The binder covered a mostly hydrophobic surface of bacterial NADH-quinone oxidoreductase subunit C. An aromatic patch lay at one end, a tryptophan and acidic side chains near the middle, and leucine-rich loops at the other end. The starting design, a 72-residue minibinder, laid its second and third helices across this surface. All structures here were computed rather than measured, and every effect on binding was a judgment drawn from a model's assessment of the interface.

Target sequence: MTDKPEKPKAAPKVSAKKPVAPSEPPPITDDPIIDRLRQRFPEAVLEAIQLDWPTLRIARDHILQVCRFLRDDAEAQFDFLTDVTGRHIPDAEKPFQVIYHLYSFPRNARLRLKVDLGQDETIPSVVEVWSGANWMEREVYDLFGIRFENHPDLRRLLLPEDWEGHPLRKDYPLLFRYNRWTKEHLNMIPFDPEGEYTGRFE

Starting binder sequence: VDEELLEELREELRRLILESPSMEEGYEVQEEIRRKILEEFRDASLEEMEEIFAELREEAFEAFKEWYKKNQ

Predicted complex (target, then binder):
Amino acid sequence: MTDKPEKPKAAPKVSAKKPVAPSEPPPITDDPIIDRLRQRFPEAVLEAIQLDWPTLRIARDHILQVCRFLRDDAEAQFDFLTDVTGRHIPDAEKPFQVIYHLYSFPRNARLRLKVDLGQDETIPSVVEVWSGANWMEREVYDLFGIRFENHPDLRRLLLPEDWEGHPLRKDYPLLFRYNRWTKEHLNMIPFDPEGEYTGRFE
Amino acid sequence: VDEELLEELREELRRLILESPSMEEGYEVQEEIRRKILEEFRDASLEEMEEIFAELREEAFEAFKEWYKKNQ
Repeated sequence: MTDKPEKPKAAPKVSAKKPVAPSEPPPITDDPIIDRLRQRFPEAVLEAIQLDWPTLRIARDHILQVCRFLRDDAEAQFDFLTDVTGRHIPDAEKPFQVIYHLYSFPRNARLRLKVDLGQDETIPSVVEVWSGANWMEREVYDLFGIRFENHPDLRRLLLPEDWEGHPLRKDYPLLFRYNRWTKEHLNMIPFDPEGEYTGRFE
Repeated sequence: VDEELLEELREELRRLILESPSMEEGYEVQEEIRRKILEEFRDASLEEMEEIFAELREEAFEAFKEWYKKNQ
């Protein structure tokens, strides 16, 4: 369940959601895998907190090394990449985020990695660590425009090659989400139903 | 969206992952099924496609988990 911000609405906003966790999630302490990561890569782990999954915020420059370590370390054994997703938080100092969900089948253990990125900052690809990242990184590139360094074939996956922009960014203009191509191929509906859309990208 | 076809594709995904001789080939199955979904549902909205792929990822994860238990 994602807790998305909503436009201001008339109060009160009644939520049936369960109580919110404490104002700040607890840090992860005394974790041998994290300790070895910090010993091996002293500046790689920027934050380690316990959310629904144990979660590490990783410095961009170290993400590939960290992923190799987590896959190969005998006590970590994160042999499966479940998912790579993106996030855009336009008000943040680093407005883009790449999120990795890792799993260790031998240990039945989960781990989330997050990398914060500046507006035009790139991130090393992890395809050499888990081949499934190939498709997953293309999807993130397609929808958010985050570029993955050394990806073997970084190109759009879901949207056509001539599509303008990256539609999951929060600042994606409403008019760019509607054009003749999207209507003919993806059946997308413009976000401004009152406007007369003229196919601006023609 | 044709929900019966989506369910058939998810069942095919699970079966093919379970039949895969390696985790690497299981990833290839996942990629192939994603490609079929893009072809079969090219008229779906972006929001619908995101939901379809999210459900596919959950199905794939459960299949890989079962695959691992069988191949220990």

## Mutant 1

Together, M23L, Q30G, K65I and Y68R gave a large predicted loss. Binder residues M23, K65 and Y68 had all rested against target F105, with M23 also reaching F80 and Y68 reaching P106, whereas Q30 only grazed target M136. The mutant could not be placed reliably, perhaps because so much of the cover over F105 changed at once. The starting design remained the current lead.

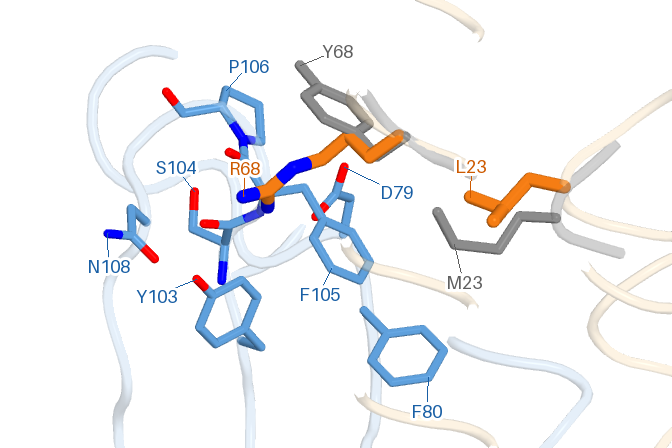
Y68R and M23L laid onto the earlier pose near target F80, F105 and P106, with old side chains gray, new ones orange and target residues blue. Each close-up shows one of several predicted models, with close polar atoms joined by dashes; the discussion ignores those that don't recur across predictions.

## Mutant 2

The combination of E31L, D43N, L46V and F53Y was computed to be unfavorable. The binder shifted, and V46 met target L168 in place of P167. Y53 only brushed target L158, on which F53 had packed, while L31 kept target W135 and added L157. N43 made no lasting contact. Binder K65 also came near target R110, a possible source of repulsion. The set was dropped.

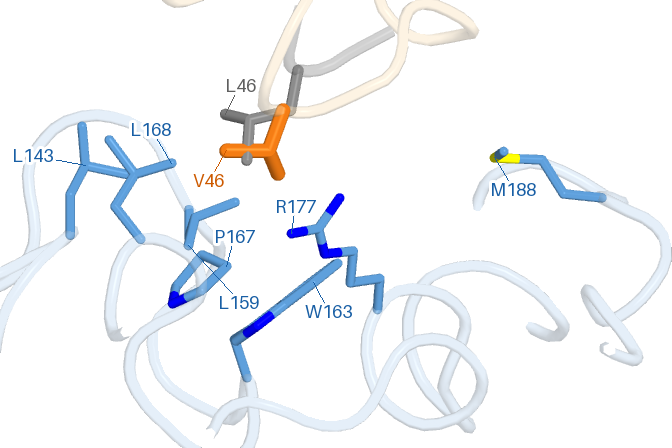
L46V among target L143, L159, P167 and L168.

## Mutant 3

E50V, in helix 3, produced a predicted gain and became the current lead. The glutamate had packed on target L168, whereas the valine only skimmed L143 and L158. Nearby, however, binder L46 gained packing on target L143, L158 and L159. Removing a charge probably let this hydrophobic region close up, outweighing the loss of the salt bridge from binder R34 to target E139.

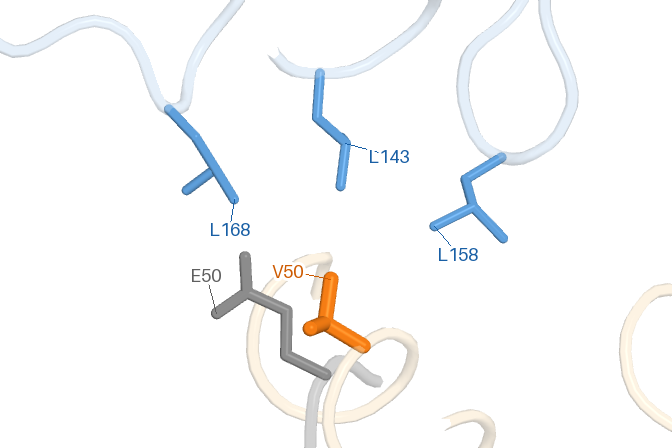
E50V beside target L143, L158 and L168.

## Mutant 4

A large predicted loss followed E31I and R35V in helix 2, and neither was kept. I31 still packed on target W135, but V35 lost the contact that arginine had made with it. A long side chain can lie along an indole ring that valine cannot reach. Two β-branched residues may also have weakened the helix.

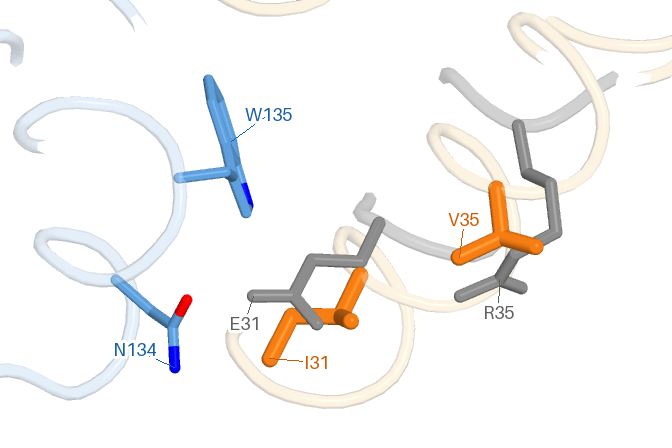
E31I and R35V near target N134 and W135.

## Mutant 5

V1M left predicted binding essentially unchanged. Neither residue at the binder's N terminus made steady contact with the target, and valine was retained.

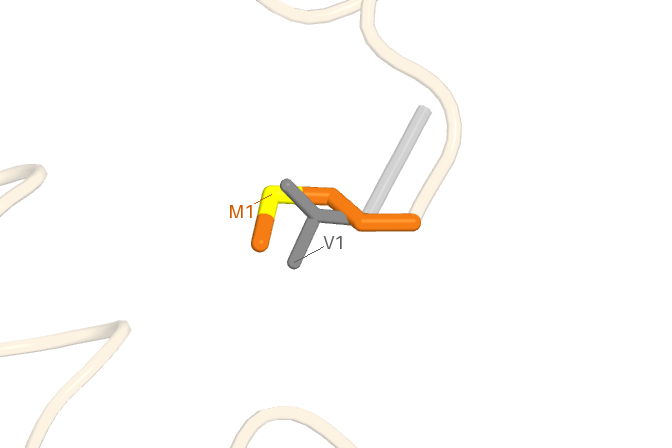
V1M, with the old binder laid onto the new pose and no target residue close enough to draw.

## Mutant 6

E55R with F64H was computed to be favorable, and both entered the current lead. Position 55 stayed off the interface. H64 packed on target F80 and F105 as phenylalanine had, so a smaller, more polar ring fitted there. Binder L38 also picked up contact with target W135, but the contacts did not show which replacement helped.

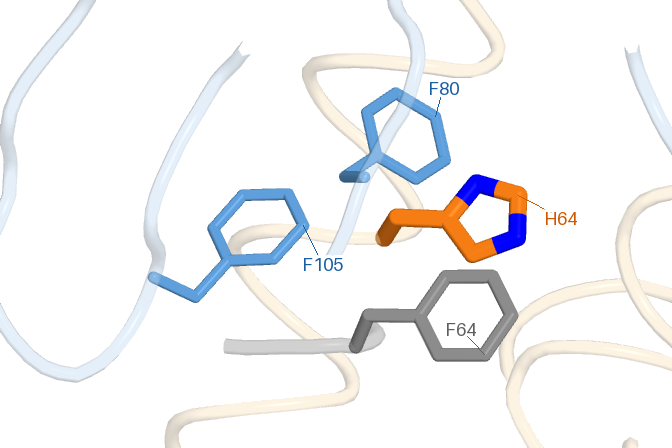
F64H against target F80 and F105.

## Mutant 7

E8R was computed to be about neutral. This charge reversal lay in helix 1, away from the target, and the current lead stood.

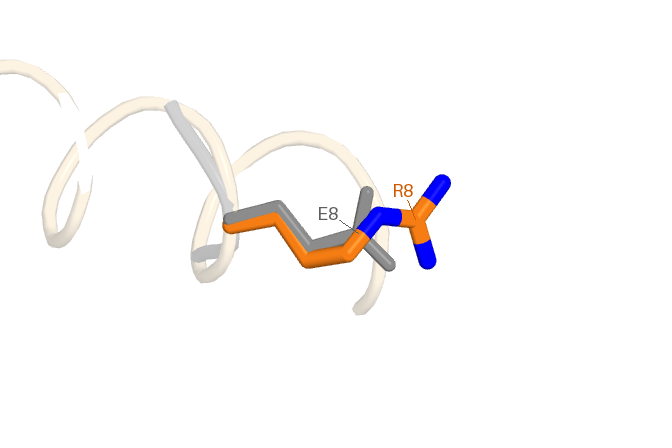
E8R, with no target residue close enough to draw.

## Mutant 8

S45I, E47D, F53Y and Y68Q together brought a large predicted loss and were discarded. No dependable pose emerged. Binder S45 and E47 had lacked steady target contacts, so suspicion fell on the aromatic positions. F53 had rested on target L158, where an added hydroxyl might fit poorly, and Y68 had covered target F105 and P106.

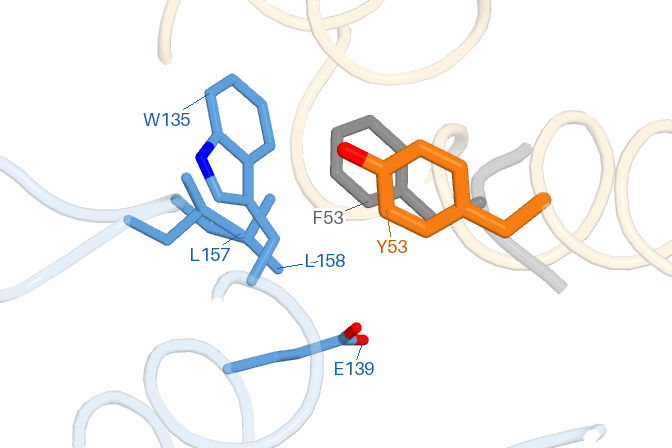
F53Y laid onto the earlier pose near target W135, E139, L157 and L158.

## Mutant 9

L46Q, H64F, K65I and Y68R were computed to be strongly unfavorable as a group. The binder adopted a different pose. L46 had nestled among target L143, L158, L159 and P167, but the polar Q46 instead hydrogen-bonded to the backbone of R169 and lay against K170. At the other end, F64 and I65 lacked contact with target F105, packing on F80 and Y103 respectively, and R68 kept F105 but lost P106. None was carried forward.

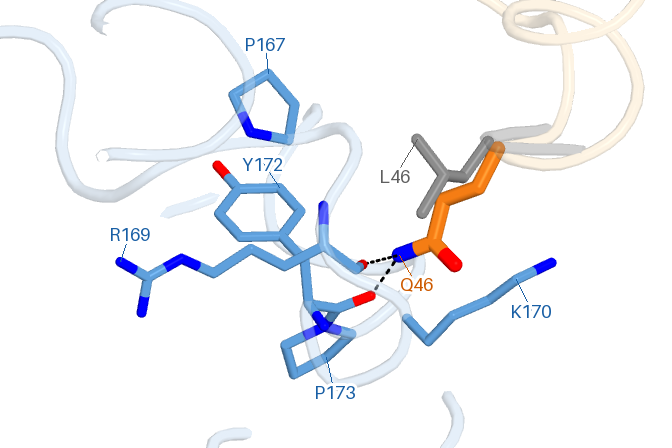
L46Q near target P167, R169 and K170, with the old binder laid onto the new pose.

## Mutant 10

Pairing R35E with L46Q gave a large predicted loss, leaving the current lead in place. In a shifted pose, E35 lost target W135, and Q46 again left the leucine cluster, this time for target W181. An amide probably suited that nonpolar site poorly, although either replacement could have driven the loss.

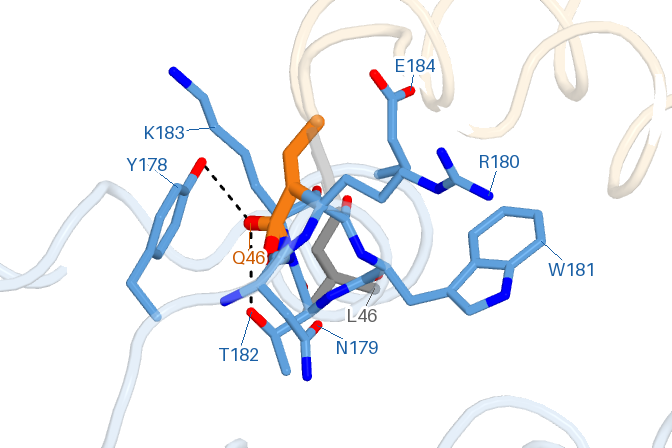
L46Q beside target W181 and its neighbors.

## Mutant 11

E8R, M23I, R34Y and E47G yielded a predicted gain, and all passed into the current lead. The pose shifted, yet I23 kept methionine's contacts with target D79, F80 and F105, and Y34 took over arginine's packing on W135. An aromatic ring was a plausible partner for that indole, especially as R34 had already lost its salt bridge. R8 and G47 stayed off the interface. E8R had been neutral alone, but the other replacements could not be separated.

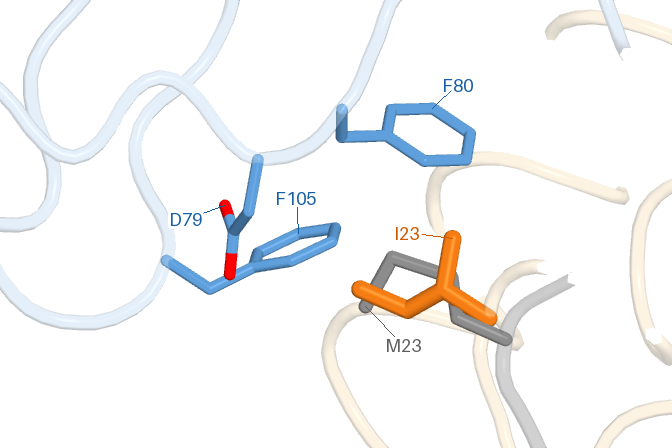
M23I against target D79, F80 and F105.

## Mutant 12

The set E24Q, E31D, R35A and Y68M was computed to be strongly unfavorable and was not kept. Q24 lost the hydrogen bond that glutamate had made to target S131. D31 still packed on target W135, but A35 scarcely reached it, and M68 held F105 without P106. These lost contacts may have added up.

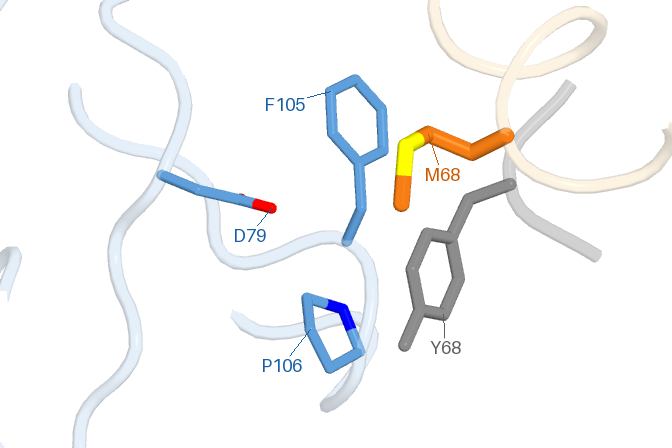
Y68M near target D79, F105 and P106.

## Mutant 13

L46M with F53T resulted in a predicted loss. M46 kept target L143, L159 and P167 but gave up L158. The small, polar T53 only grazed target E139 and L158, where phenylalanine had packed on L157 and L158. As the pose shifted, binder L38 moved from target W135 to L158, and binder Q30 and R57 met W135, apparently without compensating. The current lead was unchanged.

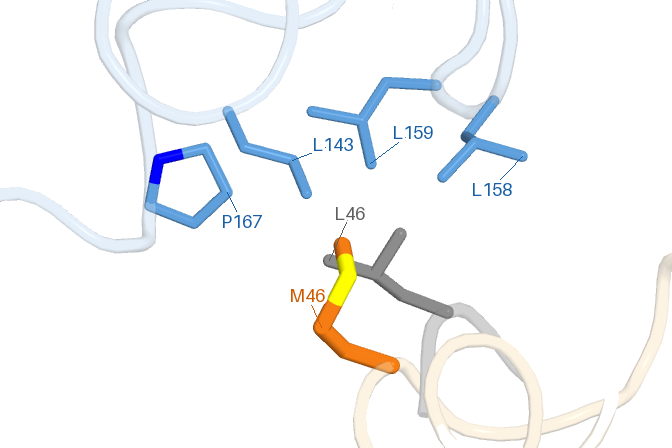
L46M among target L143, L158, L159 and P167.

## Mutant 14

Y34A, L46A, F53T and F61L caused a large predicted loss. Each removed bulk from the interface, and the binder took a different pose. A34 lost target W135, A46 fell away from the leucine cluster, and T53 had no steady partner. L61 barely reached target T82, whereas F61 had packed on F80, T82, Y103 and F105. The mutant was set aside.

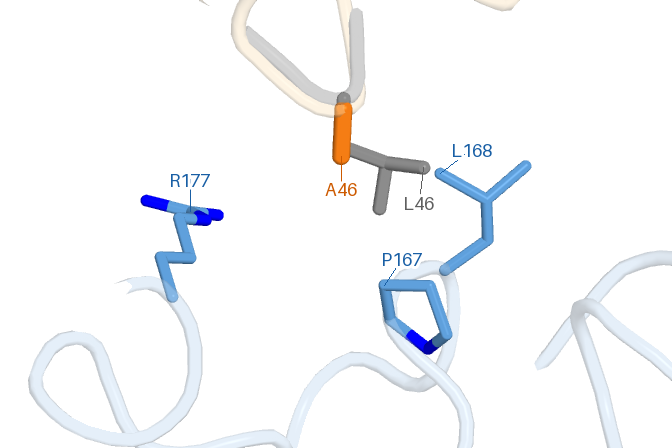
L46A near target P167, L168 and R177, with the old binder laid onto the new pose.

## Mutant 15

R10F, E19K, R42P and E59K were computed to be favorable and joined the current lead. None of these positions contacted the target steadily before or after, so direct contacts did not explain the result. Proline might have stiffened the loop between helices 2 and 3, or the altered charge might have helped.

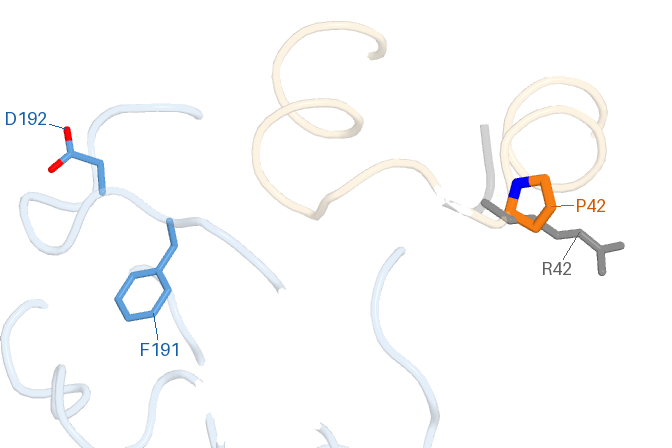
R42P near target F191 and D192.

## Mutant 16

With L38S, R57Q, E58W and F61Y came a large predicted loss, and the mutant was dropped. Its position on the target was uncertain. Binder R57 had formed salt bridges with target D83 and E139, which neutral glutamine could not reproduce. L38 had packed on target W135 and F61 on the aromatic patch, so added polarity at either may also have hurt. E58 had made no steady contact.

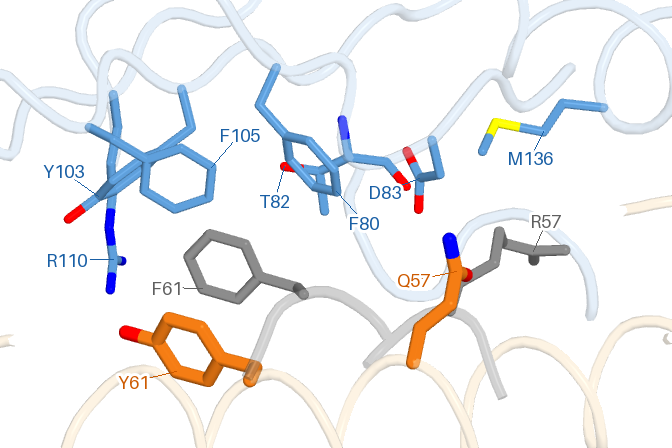
R57Q and F61Y laid onto the earlier pose near target F80, T82, D83, Y103 and F105.

## The final design

Mutant 15 was the best design overall, with a confidently modelled interface and a large predicted gain over the start. It carried E8R, R10F, E19K, M23I, R34Y, R42P, E47G, E50V, E55R, E59K and F64H.

Final binder sequence: VDEELLERLFEELRRLILKSPSIEEGYEVQEEIYRKILEEFPDASLGEMVEIFARLREKAFEAHKEWYKKNQ

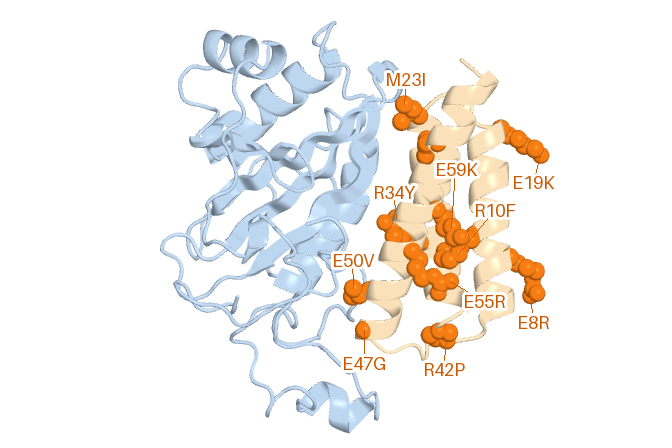
The final complex, with the target pale blue, the binder pale orange and side chains that differed from the start as orange spheres.

At the aromatic patch around target F80 and F105, the predictions favored hydrophobic side chains and rings: binder I23, F61, H64 and Y68, supported by K65. Binder Y27 also packed on F80 and hydrogen-bonded to the backbone of target L81. In the middle, they favored long or aromatic side chains around target W135, supplied by E31, Y34, R35 and L38, and a positive R57 facing target D83 and E139.

At the leucine-rich end, they favored L46 against target L143, L158, L159 and P167, F53 against L157 and L158, and valine over glutamate at position 50. In the final model, V50 rested on target Y197, and binder E51 formed a salt bridge with target R200.

The predictions argued against shortening binder R35, making position 46 smaller or polar, and replacing F53, F61 or Y68. Every mutant altering one of these was computed to be unfavorable, though always with other replacements present, so the evidence was firmer for preserving the packing as a whole than for any one residue.